Side-chain swaps in a minibinder against gamma-glutamylcyclotransferase

The target is gamma-glutamylcyclotransferase from Methylovulum, possibly a single domain of it: MFMSEFLFVYGSLRADSGSPMAQMLAEVAVYQGHAVMSGRLYEVAGYPGAVESADPAETVHGELYRIVDPSVLLAILDQYEECSAEFAAPQEYIRKRLTVRLAGGSLLRAWCYVYQWEVEGLQRIVSGDYLGYR

The starting binder has 72 residues: MSSSSRRRRSRRERRRERRLRGIDFGLGRSTSERALEIIGRVLAKLDDPDGEFYQNLLDIYETLVESVVFSL

Predicted complex (target, then binder):
Amino acid sequence: MFMSEFLFVYGSLRADSGSPMAQMLAEVAVYQGHAVMSGRLYEVAGYPGAVESADPAETVHGELYRIVDPSVLLAILDQYEECSAEFAAPQEYIRKRLTVRLAGGSLLRAWCYVYQWEVEGLQRIVSGDYLGYR
Amino acid sequence: MSSSSRRRRSRRERRRERRLRGIDFGLGRSTSERALEIIGRVLAKLDDPDGEFYQNLLDIYETLVESVVFSL
């Protein structure tokens, strides 16, 4: 049995955003549903950044996708998010695996692009839901 | 630390940096060719070729094409 790999998206990648990125994901991944991660969400500069949080009251809303070809999709996204090795450190986002929770309570490990730069001074999106913020 | 020193780079600056750093994404040729097929298909279906997402994806596509060509 082969283990699936998943992608959690919380910004312009969300399926109900109507964005071009959501259109791309429809071609290369299989939508699994709404999910949350433990974190805080910020407005960066017309796009969001999520950081992890140990506080269980802090959540970030997003969408979960099953990745059809992980080696290909993650390479494309790493370039798009400027996470690949040719970009100067510290990179604005880092790709890491984290636990997400689906609406039914299931827990899954998913890839996520987590914000790395300082968030001091950025507007926090208290709801944790970027689509409602825009 | 001052957030002003980490200003977002323009699309043109990001494209220049990709080109200057090299052609190879660190992928094998088979993976690169599959990536090109997927990106090409996506670009053909997107509605707004003047949009930022389309242009960024096109930049990645062009860089990847050069990587595959120079790996021959």

The target site has a largely nonpolar helical patch, including M24, V72, A75, I76 and Y80, bordered by acidic residues such as E27, D69, E82 and E86. The binder lays its second and third helices against that patch, while its arginine-rich first helix faces the target loop carrying E82 and F87.

All structures and binding outcomes here are computed, and none has been measured. Each round makes swaps in the template, meaning the best design so far.

True or false: with T31Q, the binder no longer binds as well as the starting template. False; it is predicted to bind better. In the binder's second helix, T31 only grazes target S71 and V72, whereas the longer glutamine rests against V72. The binder also shifts, and its R34 and I38 come away from V72, so the gain may owe something to the new seating. Q31 is carried forward.

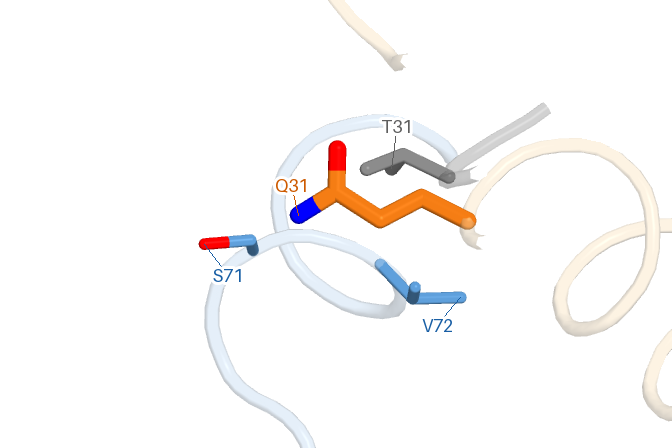
T31Q beside target S71 and V72, with the old side chain gray, the new one orange and target residues blue. Only one of the repeated predictions is pictured each time, with dashes for its possible hydrogen bonds; the discussion ignores those that don't recur across predictions.

Will the target be bound less tightly after S3Y/A35I? Yes, far less tightly, by prediction. Binder position 3, in the opening loop, trades a faint touch on target Y47 for one on Y80. In the second helix, isoleucine keeps alanine's contact with target I76 and adds V72, but binder Q31 loses V72 and L27 loses target A75. The branched side chain may crowd its neighbors, though the swaps are not tested apart. The template stands.

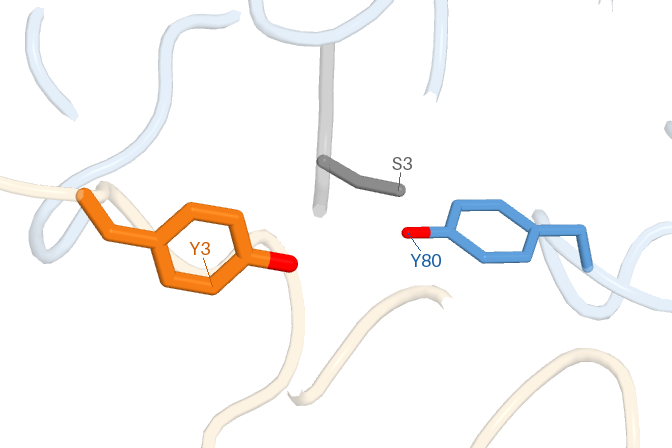
S3Y near target Y80, with the old binder laid onto the new pose.

Is R18A tolerated without loss of affinity? Yes, and predicted affinity even improves. In the template, this first-helix arginine hardly reaches target Q79. With alanine the binder repositions, and A18 nestles against target E86 and F87. Binder R15 now hydrogen-bonds to target Q79 and lies against F87, while R11 replaces R9 in a salt bridge to target E82. A small side chain probably lets the helix settle closer. A18 joins the template.

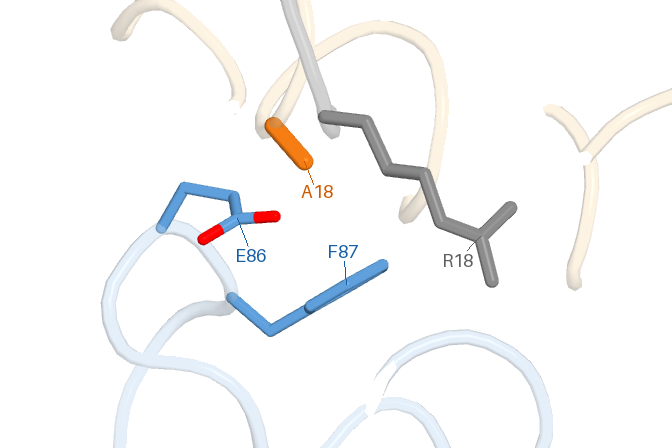
R18A with target E86 and F87, the old binder laid onto the new pose.

Would the R11K/R15F variant be expected to bind less well than the template? Yes, much weaker binding is predicted. In the first helix, lysine gives up R11's salt bridge to target E82 for a hydrogen bond to the Y80 backbone. Phenylalanine still meets target F87 but has no donor for Q79. Either lost polar link could account for the drop, and neither swap is kept.

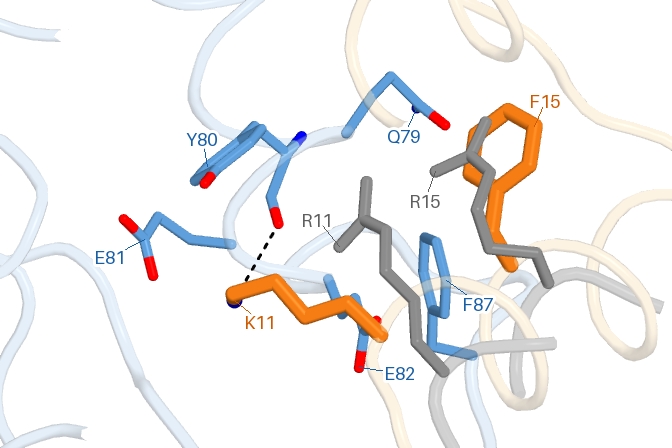
R11K/R15F near target Q79, Y80, E82 and F87, with the old binder laid onto the new pose.

Is the R19W variant better, worse, or the same as the template for binding the target? About the same, in the prediction. Neither arginine nor tryptophan at this first-helix position makes a lasting contact with the target, so the large ring apparently has nothing to bury itself against. R19 stays.

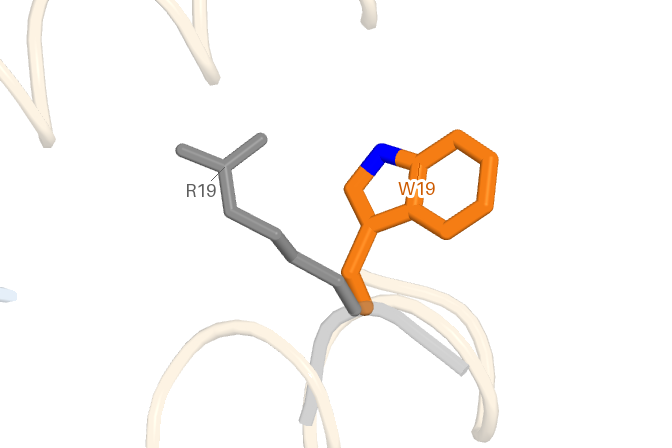
R19W, with no target residue close enough to be drawn.

Is this a worse binder after S32L? No, it is expected to bind about the same. Position 32 lies in the second helix, right beside Q31, yet neither serine nor leucine engages the target. Being next to an interface residue in sequence does not put a side chain in the interface. The template is unchanged.

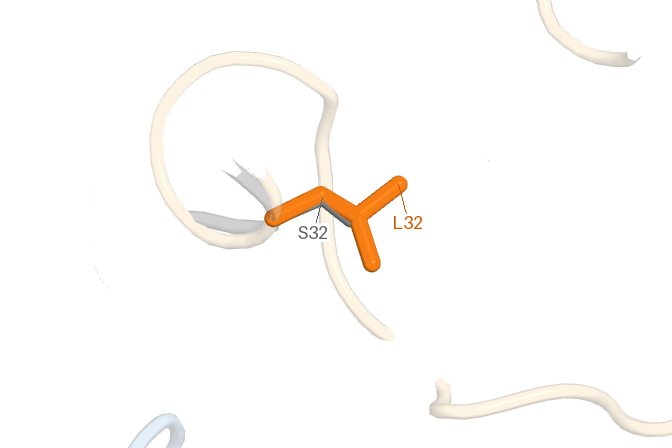
S32L, with no target residue near enough to show.

True or false: with L27M/F53A, the binder falls short of the template. True, it is predicted to bind less well. In the loop before the second helix, L27 lies against target S71 and A75, while methionine meets V72 and A75. In the third helix, F53 covers target P20, M21, M24 and Y80, and alanine retains only P20. Binder L57 also moves from target M24 to M21. The lost ring is a tempting explanation, but this round cannot separate it from the loop swap. Both are set aside.

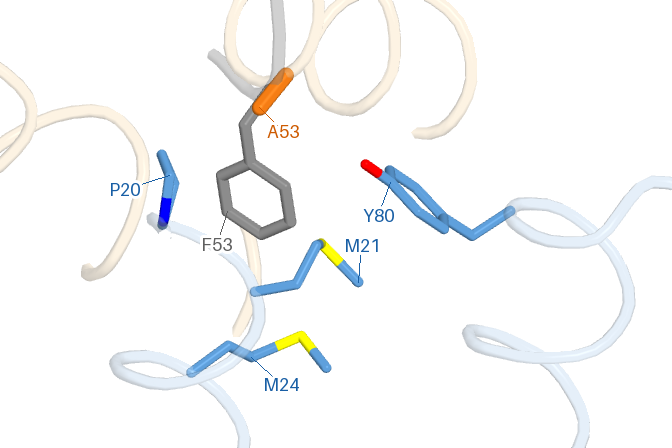
F53A with target P20, M21, M24 and Y80.

Will the target be bound less tightly after I38L/F53G? No, the prediction is tighter binding. In the second helix, I38 contacts target V28, whereas leucine, branching farther from the backbone, spreads across M24, E27 and V28. Glycine at 53 merely brushes target P20 and Y80. Binder R34 regains target V72 as Q31 leaves it, and R11 loses its salt bridge to target E82.

Leucine's fit may be the benefit, or removing the ring may ease the approach. Neither swap can claim the credit alone, but F53 is evidently dispensable in this setting. Both enter the template.

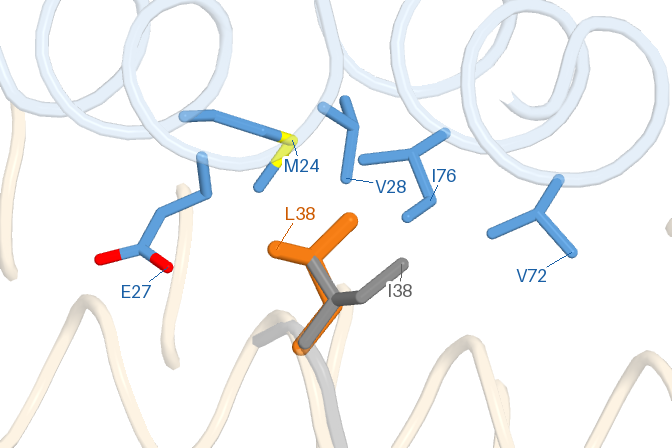
I38L among target M24, E27, V28, V72 and I76.

Is F25R tolerated without loss of affinity? No, a great deal of predicted affinity is lost. From the loop between the first two helices, F25 lies over target A75 and Q79, and arginine finds no stable partner. Binder R15 also loses a hydrogen bond to target Q79, although it gains a salt bridge to E82. The flat, nonpolar ring seems to anchor this loop in a way a flexible, charged chain cannot. F25 remains.

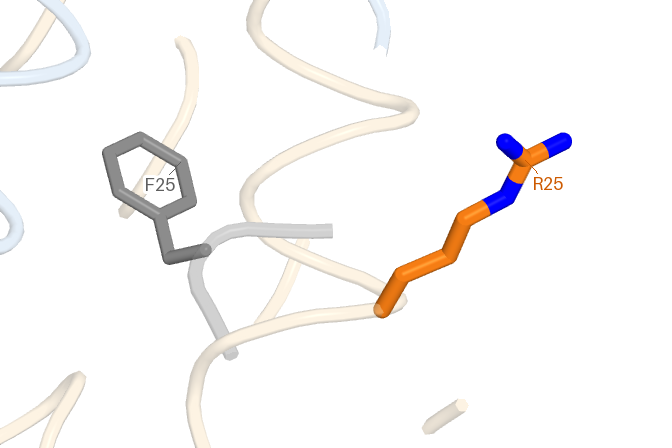
F25R, with the old binder laid onto the new pose and no target residue close enough to be drawn.

Would the R15N variant be predicted to bind less well than the template? Yes, weaker binding is expected. Binder R15 hydrogen-bonds to both the side chain and backbone of target Q79 and rests on F87. Asparagine keeps only F87, and binder A18 and R21 lose contacts with the target loop around E86. Asparagine can donate hydrogen bonds, but is probably too short to deliver them here. The arginine stays.

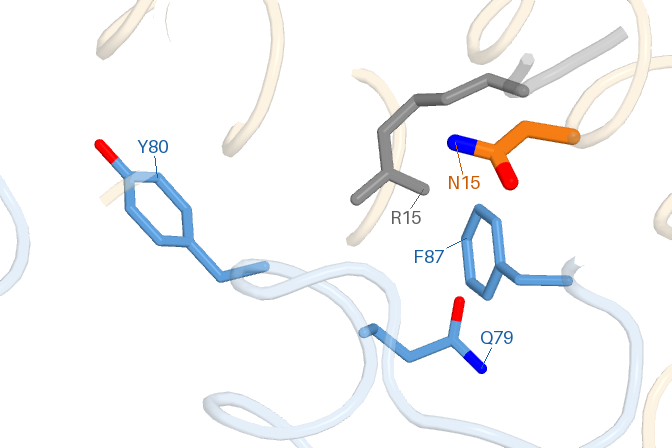
R15N near target Q79, Y80 and F87.

Is R6E/F25R better, worse, or the same for binding the target? Far worse, as modelled. In the opening loop, binder R6 leans on target W117 and hydrogen-bonds to the E118 backbone, and glutamate does neither. R25 this time forms a salt bridge with target E86, but again abandons A75 and Q79. Since F25R alone is already very costly, the glutamate's share is unclear. The template holds.

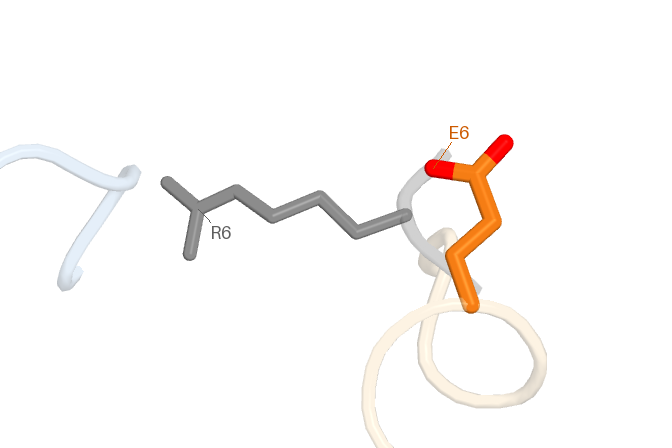
R6E, with the old binder laid onto the new pose and no target residue near enough to show.

Is this a worse binder after A18R/L38I? Yes, it is predicted to bind much worse. Both swaps restore starting residues, and the binder shifts. R18 hydrogen-bonds to target Q79 but gives up alanine's fit against E86 and F87. Binder R15 loses its hold on Q79, and R14 its salt bridge to target E82. I38 keeps target M24 and V28 but misses E27. The result agrees with the earlier preference for alanine at 18, without isolating position 38. A18 and L38 stay.

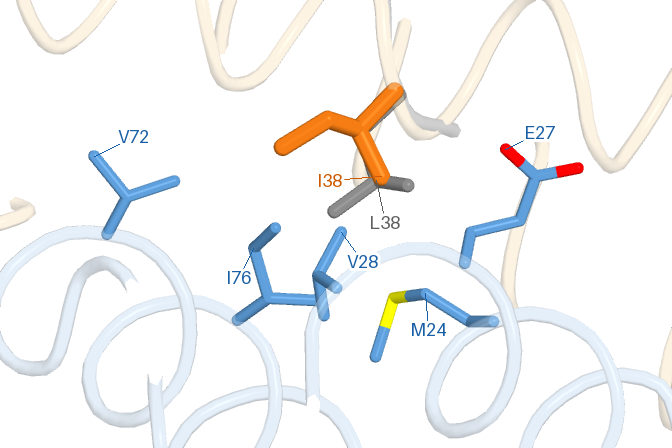
L38I among target M24, E27, V28, V72 and I76.

True or false: with R6N, the binder no longer matches the template. False; it is computed to bind about as well. Asparagine in this loop still touches target W117, though the hydrogen bond to the E118 backbone is gone. That bond and the positive charge apparently contribute little. With no gain, R6 is retained.

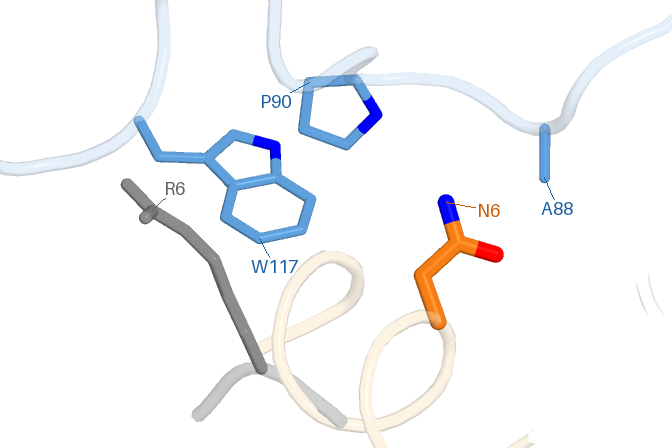
R6N near target A88, P90 and W117, with the old binder laid onto the new pose.

Will the target be bound less tightly after R11L/R15Q? Yes, a large loss is predicted. Binder R11 only skims target E82 in this template, and leucine makes no steady contact. Glutamine at 15 holds neither target Q79 nor F87, and binder A18 slips off target E86 and F87. The first helix seems to loosen, much as with R15N, though R11L may contribute. Neither swap is adopted.

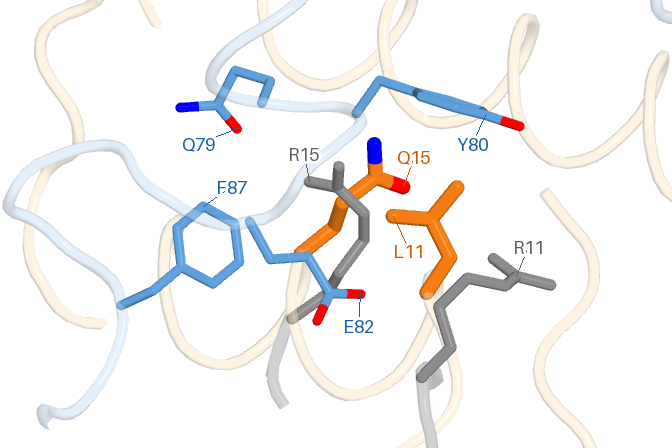
R11L/R15Q near target Q79, Y80, E82 and F87.

Is L27M, on its own, tolerated without loss of affinity? No, predicted affinity falls sharply. As before, methionine in this loop keeps target A75 and exchanges S71 for V72, while binder L57 loses target M24. New polar contacts from binder R11 and Q31 do not make up for it. Leucine's compact, branched shape may seat the binder better than a flexible chain of similar size. The loop swap could therefore explain the earlier L27M/F53A loss, although that was on another template. L27 stays.

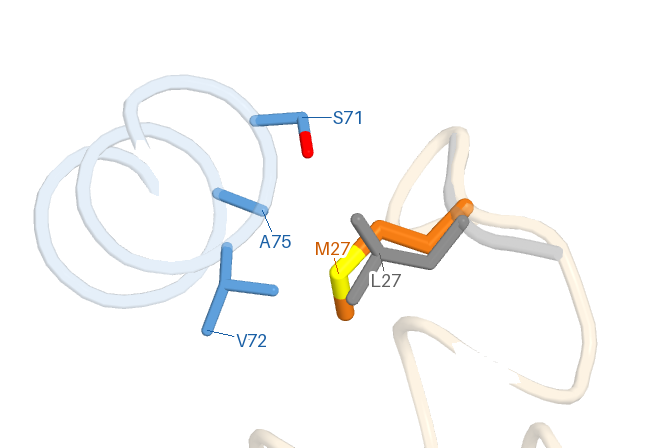
L27M beside target S71, V72 and A75.

Would the R11Y variant be expected to bind less well than the template? Yes, weaker binding is predicted. Arginine is only marginally in contact with target E82, and tyrosine is equally marginal at Q79 and E82. Farther along the first helix, however, R15 loses its bond to the target Q79 backbone, A18 leaves target F87, and R21 leaves target A88. Perhaps a positive charge near E82 helps position the helix even without a firm salt bridge. R11 is kept.

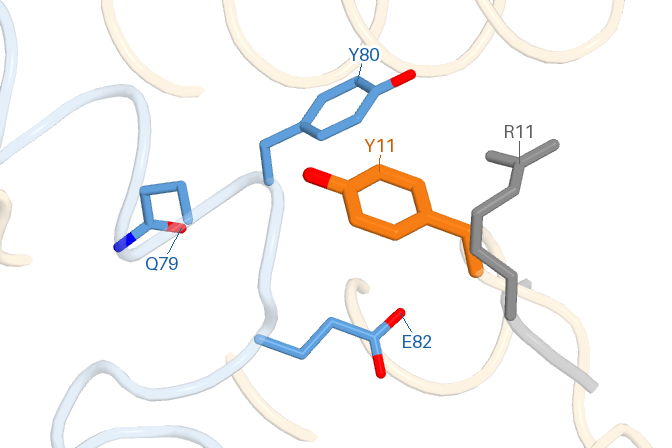
R11Y near target Q79, Y80 and E82.

Is R11H/R34Y better, worse, or the same as the template? Worse, according to the prediction. Histidine at 11 gains a hydrogen bond and close contact with target E82. In the second helix, tyrosine preserves R34's contact with target V72 but cannot form its salt bridge to D69. Giving up positive charges beside acidic residues is a plausible cost, though it cannot be assigned to either position. Both arginines remain.

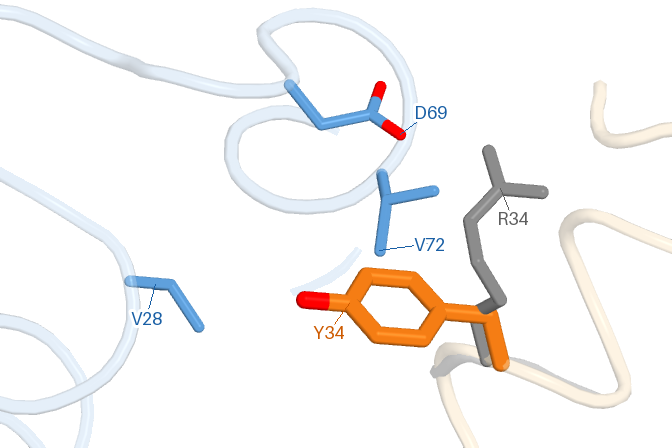
R34Y near target V28, D69 and V72.

Is this a worse binder after N56A? No, its predicted binding is about the same. In the third helix, asparagine and alanine both sit against target Y80, and binder L38 picks up target I76 without evident benefit. The contact at 56 seems not to need the amide group. The template keeps N56.

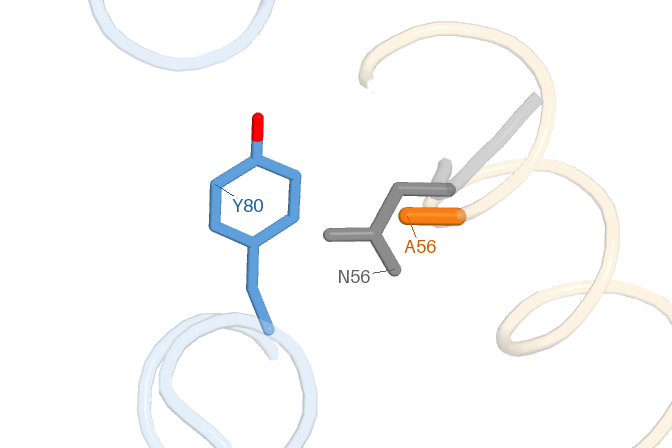
N56A beside target Y80.

True or false: with Q31L, the binder no longer binds as well as the template. True, and the predicted loss is large. Q31 now just brushes target S71 and V72, while leucine presses against both. Binder L27 loses S71, R15 loses a hydrogen bond to target Q79, and R21 leaves target A88, although R11 and L38 gain contacts. Leucine may compete with L27 for room, but the contacts do not fully explain so large a drop. Q31 stays.

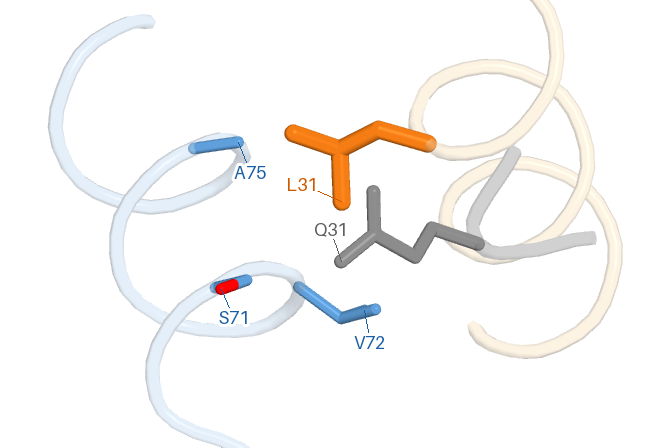
Q31L beside target S71, V72 and A75.

The best design overall carries R18A/T31Q/I38L/F53G. It is predicted to bind far better than the start, with a confidently modelled interface: MSSSSRRRRSRRERRREARLRGIDFGLGRSQSERALELIGRVLAKLDDPDGEGYQNLLDIYETLVESVVFSL

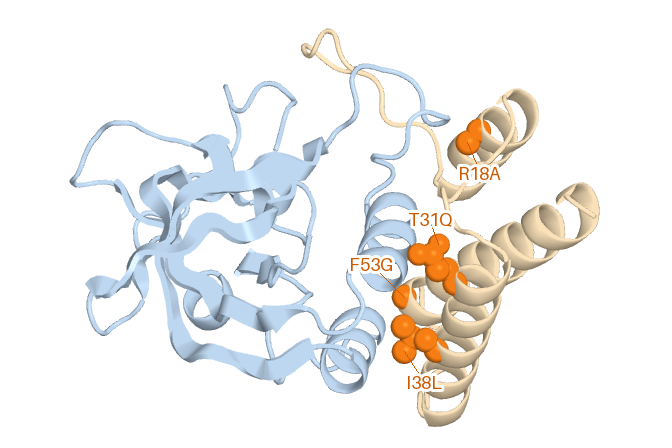
The whole final complex, with the target pale blue, the binder pale orange and side chains that differ from the start as orange spheres.

So what does this target want from a binder? The predictions favor a well-fitted nonpolar core, with binder F25 over target A75 and Q79, and L27 against target S71 and A75. They also favor L38 across target M24, E27 and V28 together with G53, a benefit seen only as a pair. Binder A35, I39, V42, L46, L57 and I60 complete this surface, though none is tested alone.

In the first helix, the predictions favor a long hydrogen-bond donor, R15, reaching target Q79, and a small residue, A18, against target E86 and F87. Glutamine is preferred to threonine or leucine at binder position 31. Around the edge, positive side chains face the target's acids: R11 and R14 near E82, R34 at D69, and R41 and K45 at E27. Of these, only R11 is changed on its own. Binder positions 6, 19, 32 and 56 tolerate the single swaps tried.

The predictions argue against shortening R15, restoring arginine at 18, or placing tyrosine at 11, arginine at 25, methionine at 27 or leucine at 31. They favor side chains that leave their neighbors well seated, since an added contact here often comes with a loss elsewhere.